The target was the proteolytic subunit of the ATP-dependent Clp protease, a serine peptidase that degrades proteins.

Its binding site combined an exposed strand bearing aromatic side chains, an aromatic loop, and neighboring loops rich in small and polar residues. All structures and binding outcomes described here were computed, and none was measured.

Target sequence: MEFGKFEHAFFNQTNESKDEHILVISGAIGESNYFYDATSAKDVRNALKNVEAKTIRIKLNSPGGDAFQGLEIYNYIKDLDAHVIVEVTALAASAGSIIAMGADEIIMRTGSTMMIHNASTFCYGDKEEMQTTYDRLEKIDSSIVDVYVSRTGLSKEEVKELLDNETWFTASEAVEKGFANSYETKEKDNGMKVKQDLNTNINNELVNQEVKDESNVNTKDYLKTLLF

Starting minibinder, 85 residues: MTALEKFEARMFDLMGRLLATDDPEEARRIAEEMIAAMNQFPKDQGDGGPVSRLPPSSKLGSMEARYQLVDLVQAFLEKQKRKAQ

Here is the predicted structure of the unmutated complex.
């Protein structure tokens, strides 16, 4: 499911009434250049290095980019002391999905998707440059398998098959397969259901399956104040 | 303009158009033109051609592929400038 131009955004938000720091990451993963802006691992480290909030929420919408940058961000987020929430607002694909795996909690917004696949790149050069690129891809592919196995508990063989097939997950499929922790409806994000008493209006269709996720939603009430 | 300067101007135009288009099929056509030009330019300068393979056309329209190709072309242009010193 390939789409056109992807808008770049990278900025911090602060909610003075809560102990939560919000970082928005939208667009390409990698080094910014003359032609397009991107989010690098250095950008993420600089944005978060002095954050003392107990919770960091990363609102993520990315088609991917540089797999090495993605893996570096993944490891950085994984090592943070704060409770890290990644909220997939539309797309976590490729390097974007790798970044999401570093969080303590992964929330799929209504209508959002996740895509996983093996690392790929364009290569130009002589046979030595081709071999060097191939060797790097082999290493990153092995690391990618480990990242997804660690998150999902699926076997390496299952994860490899999903990666080989370039698998797309809907929000509910990502949760069911263990690539995300929970998902939320669009009506909740528009304020009507969020403004209702969260203690009394648990999702009736999936109460037994969603009870654990709904308790997390109560602590994540920040969504209504910062983006919508 | 030198041959390298003309080539660079062409590639800059193609990279900008590649990233601006909302049409995946136009993106694929642009990407194929960029790859072909990049493969041909060293041959036109008397250098041996590189060993390369075009990626599957189904992947050339994705935003990930577009970013990766733009990165590759920029690195290629930098390499050609160093050779021309």
């Amino acid at each position: 499911m390939e789409f056109g131009k992807f808008e770049h955004a990278f900025f911090n938000q602060t909610n003075e009434s809560k102990d939560e720091h919000i970082l928005v990451i939208s667009g390409a993963i990698g080094e910014s250049n003359y032609f397009y802006d991107a989010t690098s691992a250095k950008d993420v480290r600089n944005a978060l290095k002095n954050v003392e909030a107990k919770t960091i929420r990363i609102k993520l919408n990315s088609p991917g980019g540089d797999a090495f940058q993605g893996l570096e961000i993944y490891n950085y987020i994984k090592d943070l002391d704060a409770h890290v929430i990644v909220e997939v607002t539309a797309l976590a694909a490729s390097a974007g999905s790798i970044i999401a795996m570093g969080a303590d909690e992964i929330i799929m917004r209504t209508g959002s998707t996740m895509m996983i696949h093996n690392a790929s790149t364009f290569c130009y050069g002589d046979k030595e440059e081709m071999q060097t690129t191939y060797d790097r891809l082999e290493k990153i592919d092995s690391s990618i398998v480990d990242v997804y196995v660690s998150r999902t508990g699926l076997s390496k063989e299952e994860v490899k098959e999903l990666l080989d097939n370039e698998t797309w997950f809907t929000a509910s499929e990502a949760v069911e397969k263990g690539f995300a922790n929970s998902y939320e409806t669009k009506e909740k994000d528009n304020g009507m259901k969020v403004k209702q008493d969260l203690n009394t209006n648990i999702n009736n269709e999936l109460v037994n399956q969603e009870v654990k996720d709904e308790s997390n939603v109560n602590t994540k009430d920040y969504l209504k104040t910062l983006l919508f | 303009m030198t041959a390298l300067e003309k080539f660079e101007a062409r590639m800059f135009d193609l990279m900008g158009r590649l990233l601006a288009t909302d049409d995946p099929e136009e993106a694929r056509r642009i990407a194929e033109e960029m790859i072909a030009a990049m493969n041909q330019f060293p041959k036109d300068q008397g250098d041996g051609g590189p060993v390369s393979r075009l990626p599957p056309s189904s992947k050339l329209g994705s935003m990930e592929a577009r970013y990766q190709l733009v990165d590759l072309v920029q690195a290629f242009l930098e390499k050609q400038k160093r050779k021309a010193q």

At the outset, the binder's first and third helices lay against target Phe35 and Tyr36, while its second and third helices covered Phe122 and Tyr124 on the target strand. Each trial modified the working design, the best variant up to that point.

In trial 1, following p.Leu19Asp + p.Ala20Gly + p.Arg66Pro, predicted binding was greatly reduced. In the binder's first helix, Leu19 had rested on target Phe35 and Tyr36, and Ala20 had grazed target Lys5. Third-helix Arg66 had hydrogen-bonded to the backbone of target Phe3. The variant could not be placed reliably, but a charge beside aromatic rings and the helix-weakening glycine and proline were all plausible liabilities.

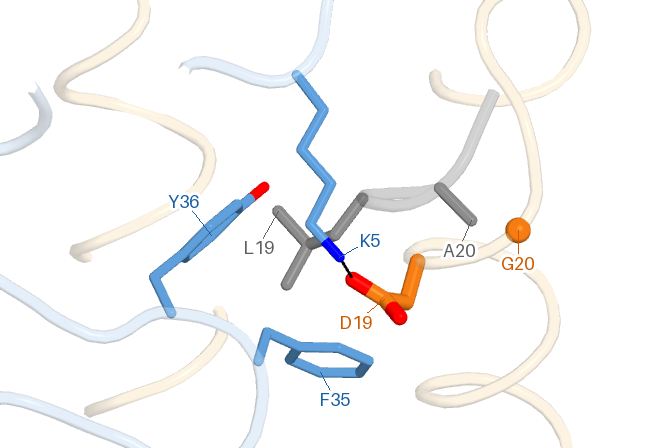
The p.Leu19Asp + p.Ala20Gly replacements, with old side chains gray, new ones orange, and target Lys5, Phe35 and Tyr36 blue. Throughout, dashed lines are the polar contacts of just the one model drawn; the discussion ignores those that don't recur across predictions.

In trial 2, our calculations indicated that p.Lys59Asp + p.Leu72Phe strongly favored complex formation, and this became the working design. Binder loop position 59 lost its salt bridge to target Glu166, while third-helix Phe72 covered target Phe122, Cys123 and Tyr124, as leucine had. The binder shifted, and its Pro50 and Ser52 formed backbone hydrogen bonds with target Gly125 and Cys123. The larger, aromatic side chain may have seated the two strands for pairing, although neither replacement was tested alone.

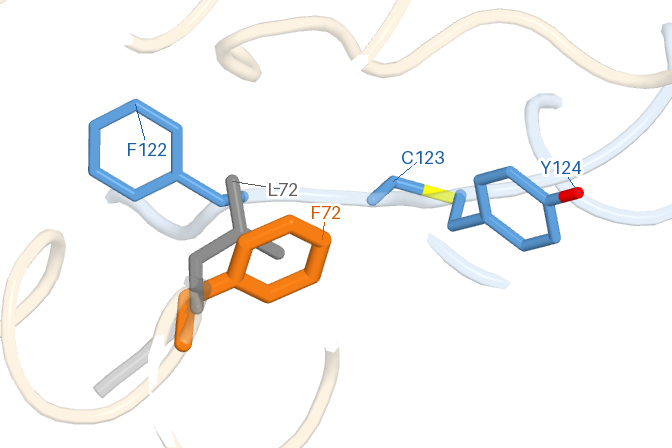
The p.Leu72Phe replacement beside target Phe122, Cys123 and Tyr124.

Against the working design, p.Val51Leu in trial 3 was predicted to bind worse. On the binder strand, valine had packed against target Tyr124, whereas leucine only skimmed the surface, and the backbone bonds to target Gly125 and Cys123 disappeared. Valine's β-branched shape favors extended backbones and probably supported the pairing.

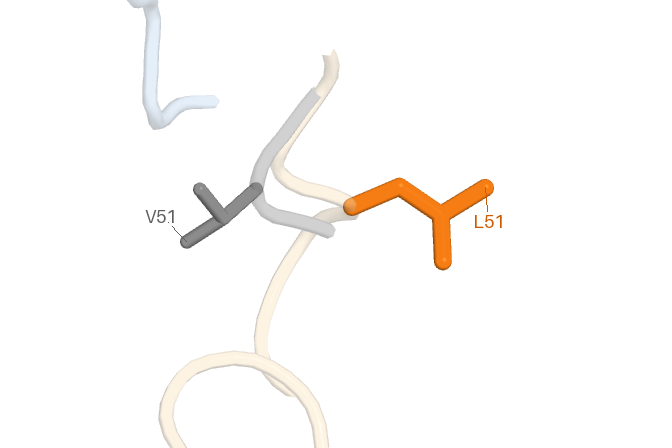
The p.Val51Leu replacement, with the earlier binder superimposed on the new pose.

Following p.Arg53Tyr + p.Glu64Leu + p.Leu69Val in trial 4, modelled binding fell sharply. Binder strand residue 53 lost its hydrogen bond to target Ser120 and its packing against Phe122. In the third helix, Leu64 lay against target Pro63 and Gly64 but could not reproduce glutamate's hydrogen bonds to Ser94 and His117, while binder Val69 still reached target Phe122. The pose shifted, perhaps because polar anchors had been removed.

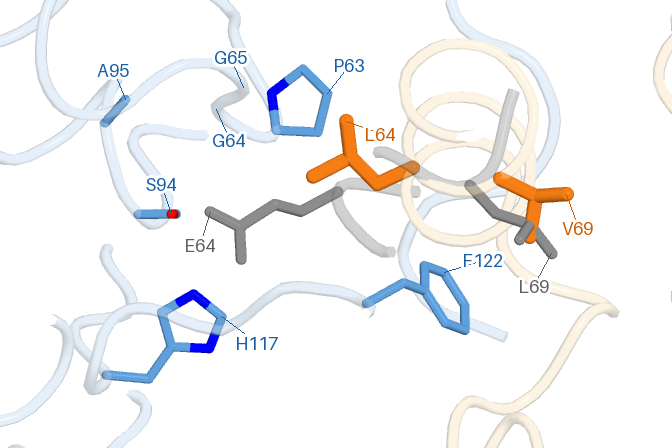
The p.Glu64Leu + p.Leu69Val replacements near target Pro63, Gly64, Ser94, His117 and Phe122.

Calculations for trial 5 indicated that p.Asp22Gln was roughly neutral toward complex formation, and it was not retained. This binder loop residue exchanged contact with target Gly4 for a glancing approach to Lys5, suggesting that its charge mattered little.

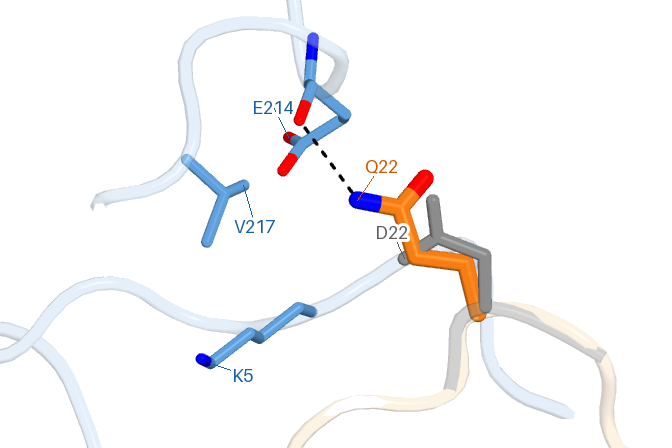
An overlay of p.Asp22Gln near target Lys5, Glu214 and Val217.

In trial 6, p.Leu19Tyr + p.Gly48Arg gave worse predicted binding than the working design. Binder Tyr19 touched target Lys5 and Tyr36 but no longer Phe35, while Arg48, in a binder loop, gained a backbone bond to target Asp126. Hydrogen bonds to target Gly125 and Asn33 and packing against Tyr34 were lost, which may have outweighed that gain.

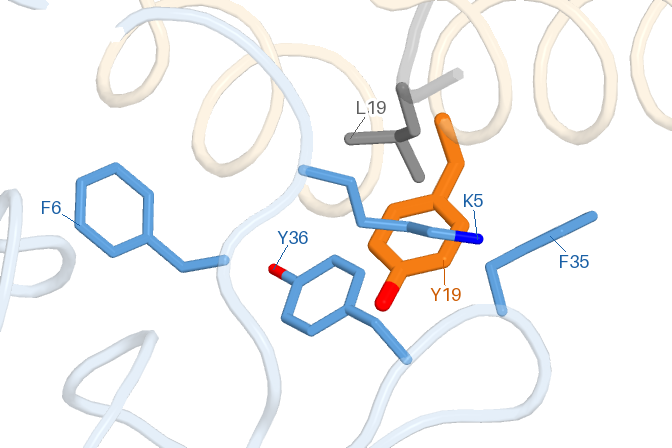
The p.Leu19Tyr replacement among target Lys5, Phe6, Phe35 and Tyr36.

Following p.Phe12Leu + p.Val51Leu in trial 7, computed binding was greatly reduced. Phe12 in the binder's first helix had spanned target Tyr34 and Phe35, but the smaller leucine reached only Phe35. Binder Leu51 again made only marginal contact, the pose moved, and backbone bonds to target Thr121 and Cys123 were lost. The hold on both aromatic patches appeared to have loosened at once.

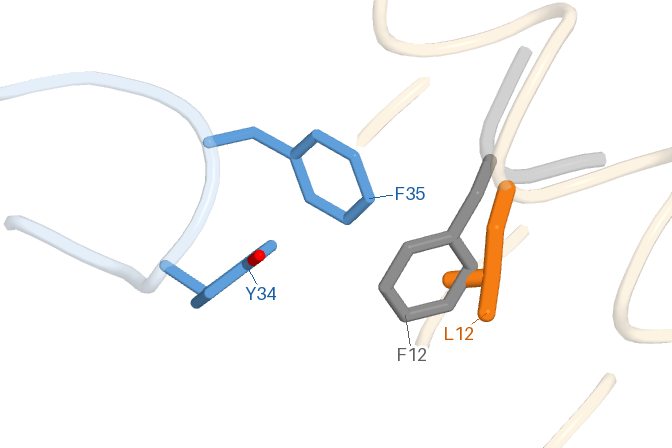
The p.Phe12Leu replacement beside target Tyr34 and Phe35.

In trial 8, our calculations indicated that p.Ser58His + p.Glu64Gln + p.Asp71Phe strongly disfavored complex formation. Binder loop position 58 lost a faint contact with target Ser120, and binder residue 64 left target Ser94 and His117 for Phe3 as the pose changed. Third-helix Asp71 had hydrogen-bonded to target Asn33 and Tyr36. Phenylalanine could not do so and instead met target Lys224, Leu226 and Phe228. Losing those bonds was a plausible cause, though not one tested separately.

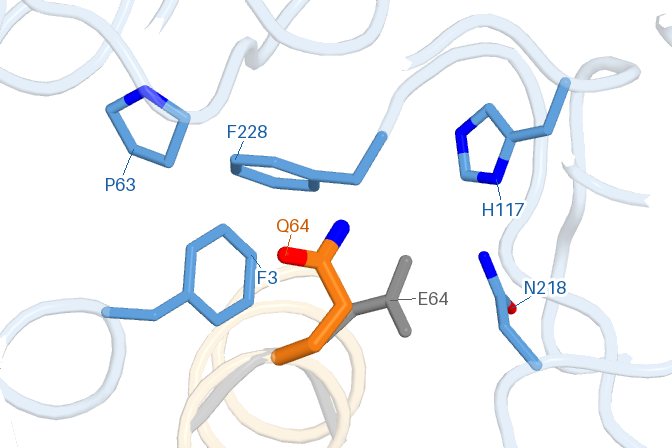
An overlay of p.Glu64Gln near target Phe3, Pro63 and His117.

The p.Ser58Glu + p.Ala65Met variant of trial 9 was predicted to be about equivalent to the working design and was set aside. Binder Glu58 found no lasting partner. Third-helix Met65 reached target Phe122 more fully than alanine had, but binder Leu60 lost contact with that ring, so one hydrophobic contact may simply have replaced another.

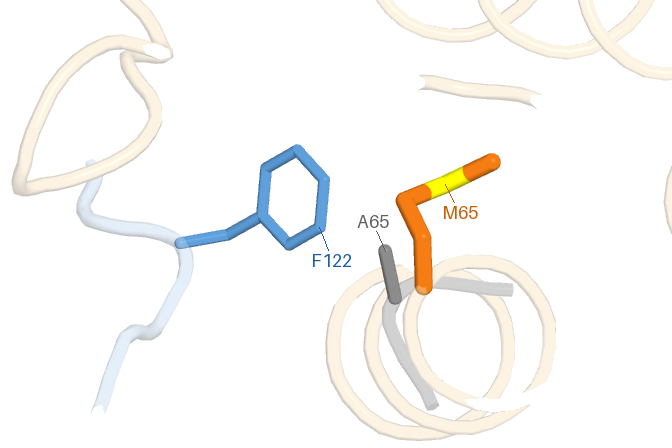
The p.Ala65Met replacement beside target Phe122.

Following p.Pro50Glu + p.Glu64Gln + p.Gln74Leu in trial 10, predicted binding was enhanced, and all three were carried forward. Binder Glu50 kept the backbone bond to target Gly125, while binder Gln64 only brushed target Ser94 and His117. Third-helix Leu74 preserved packing against target Asn33 and Phe35 but gave up the hydrogen bond to Asn33. These contacts did not readily explain the gain. Removing proline from the strand, or a charge from a partly enclosed position, might have helped.

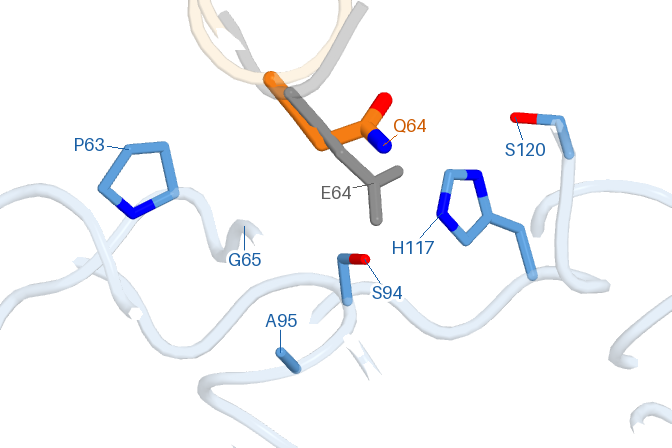
The p.Glu64Gln replacement among target Pro63, Gly65, Ser94 and His117.

Calculations for trial 11 indicated that p.Ser52Pro + p.Leu69Met strongly disfavored complex formation. Binder Met69 maintained contact with target Phe122. Binder Pro52 still touched target Met130 but lost serine's backbone bond to Cys123, and the bond from binder Leu54 to target Thr121 also vanished as the pose shifted. Proline lacks an amide hydrogen and probably interrupted the strand pairing.

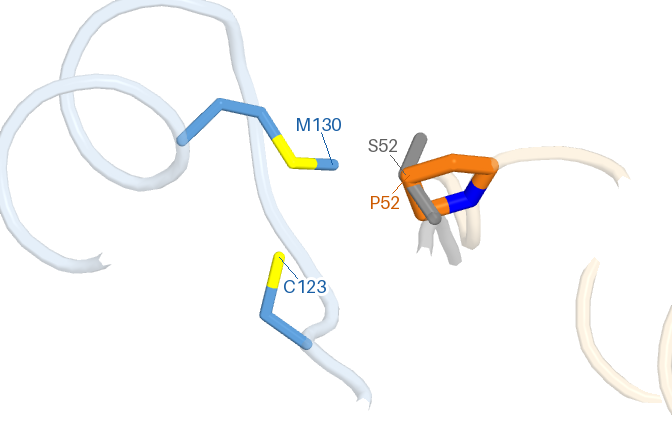
An overlay of p.Ser52Pro near target Cys123 and Met130.

In trial 12, the reversion p.Leu74Gln was computed to bind about as well as the working design, which kept leucine. Either side chain lay against target Phe35. This suggested that the gain in trial 10 had come from binder position 50, position 64 or both.

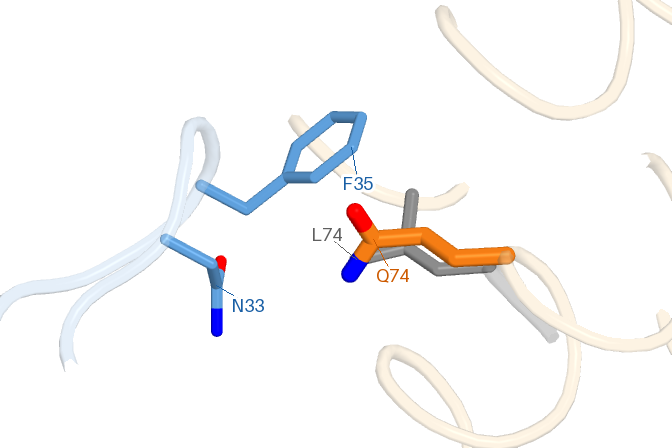
The p.Leu74Gln replacement beside target Asn33 and Phe35.

Following p.Pro42Val in trial 13, modelled binding was enhanced, giving a new working design. Both residues, in the binder's second helix, contacted target Tyr124. With valine, binder Asp47 also packed against that ring, and binder Arg53 and Leu54 gained contacts with target Ser120 and Cys123, although binder Met63 and Gln68 gave up some of theirs. Relieving proline's backbone constraint may have let the adjoining loop and strand settle closer.

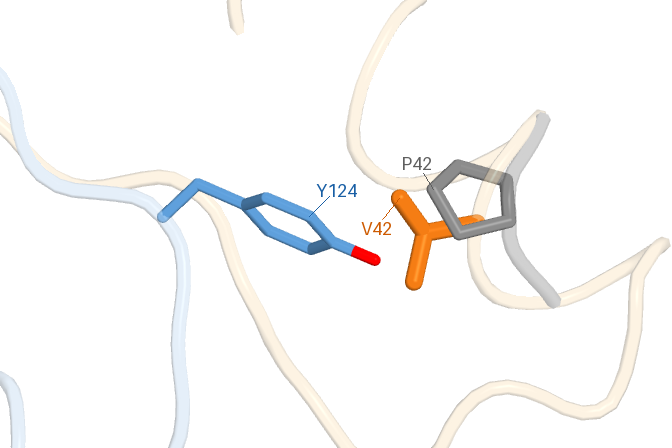
The p.Pro42Val replacement beside target Tyr124.

In trial 14, our calculations indicated that p.Glu50Leu + p.Leu60Phe strongly disfavored complex formation. Binder Leu50 retained the backbone bond to target Gly125 but no longer lay against Met130. Binder loop residue 60 withdrew from target Phe122, and binder Arg53 lost its hold on target Ser120 and Phe122. Phenylalanine may have been too bulky for the space leucine had filled, but its effect was not isolated.

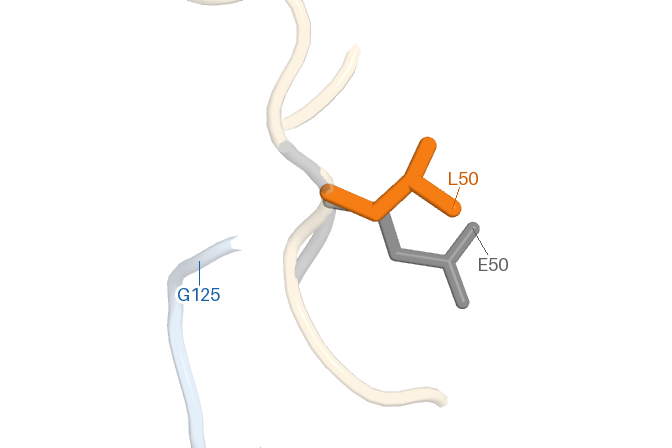
An overlay of p.Glu50Leu near target Gly125.

Against the working design, p.Asp47Glu + p.Leu69Lys in trial 15 was predicted to bind far worse. Binder Glu47 kept the hydrogen bond to target Tyr124 but lost the packing. Binder Lys69 still reached target Phe122, yet binder Leu60 and Phe72 parted from target Phe122 and Tyr124, respectively. A charge within this hydrophobic cluster was a likely burden.

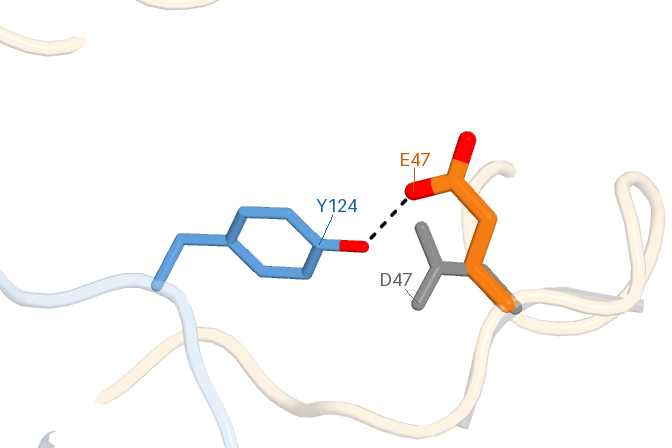
The p.Asp47Glu replacement beside target Tyr124.

The best design overall was that of trial 13, carrying p.Pro42Val + p.Pro50Glu + p.Lys59Asp + p.Glu64Gln + p.Leu72Phe + p.Gln74Leu. It was predicted to bind far better than the starting design, with a confidently modelled interface.

Final sequence: MTALEKFEARMFDLMGRLLATDDPEEARRIAEEMIAAMNQFVKDQGDGGEVSRLPPSSDLGSMQARYQLVDFVLAFLEKQKRKAQ

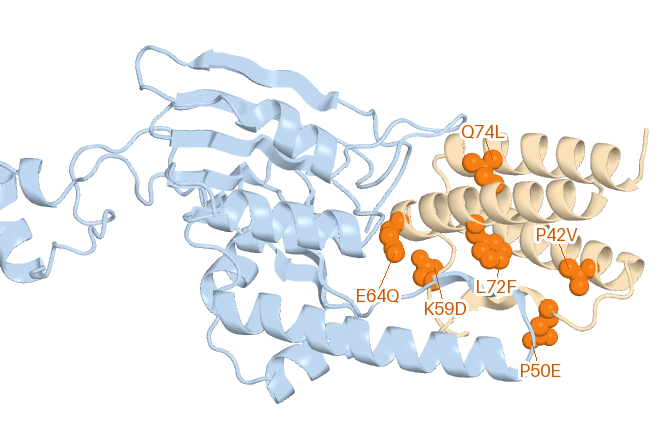
The whole final complex, with the target pale blue, the binder pale orange, and side chains differing from the start as orange spheres.

Taken together, the predictions favored a binder whose residues 50 to 54 paired with target Thr121, Cys123 and Gly125, with valine at binder position 51 and a free backbone amide at 52. Around target Phe122 and Tyr124, the preferred design placed hydrophobic Val42, Leu60, Leu69 and Phe72. It met the target's aromatic loop with Phe12, Leu19 and hydrogen-bonding Asp71, and kept polar side chains at 53 and 64. Only the valines at 42 and 51 were supported by single replacements, while binder positions 22 and 74 tolerated the alternatives tried. The predictions disfavored combinations that put proline at binder position 52 or 66, charge at 19 or 69, or aromatic bulk at 19, 53, 60 or 71.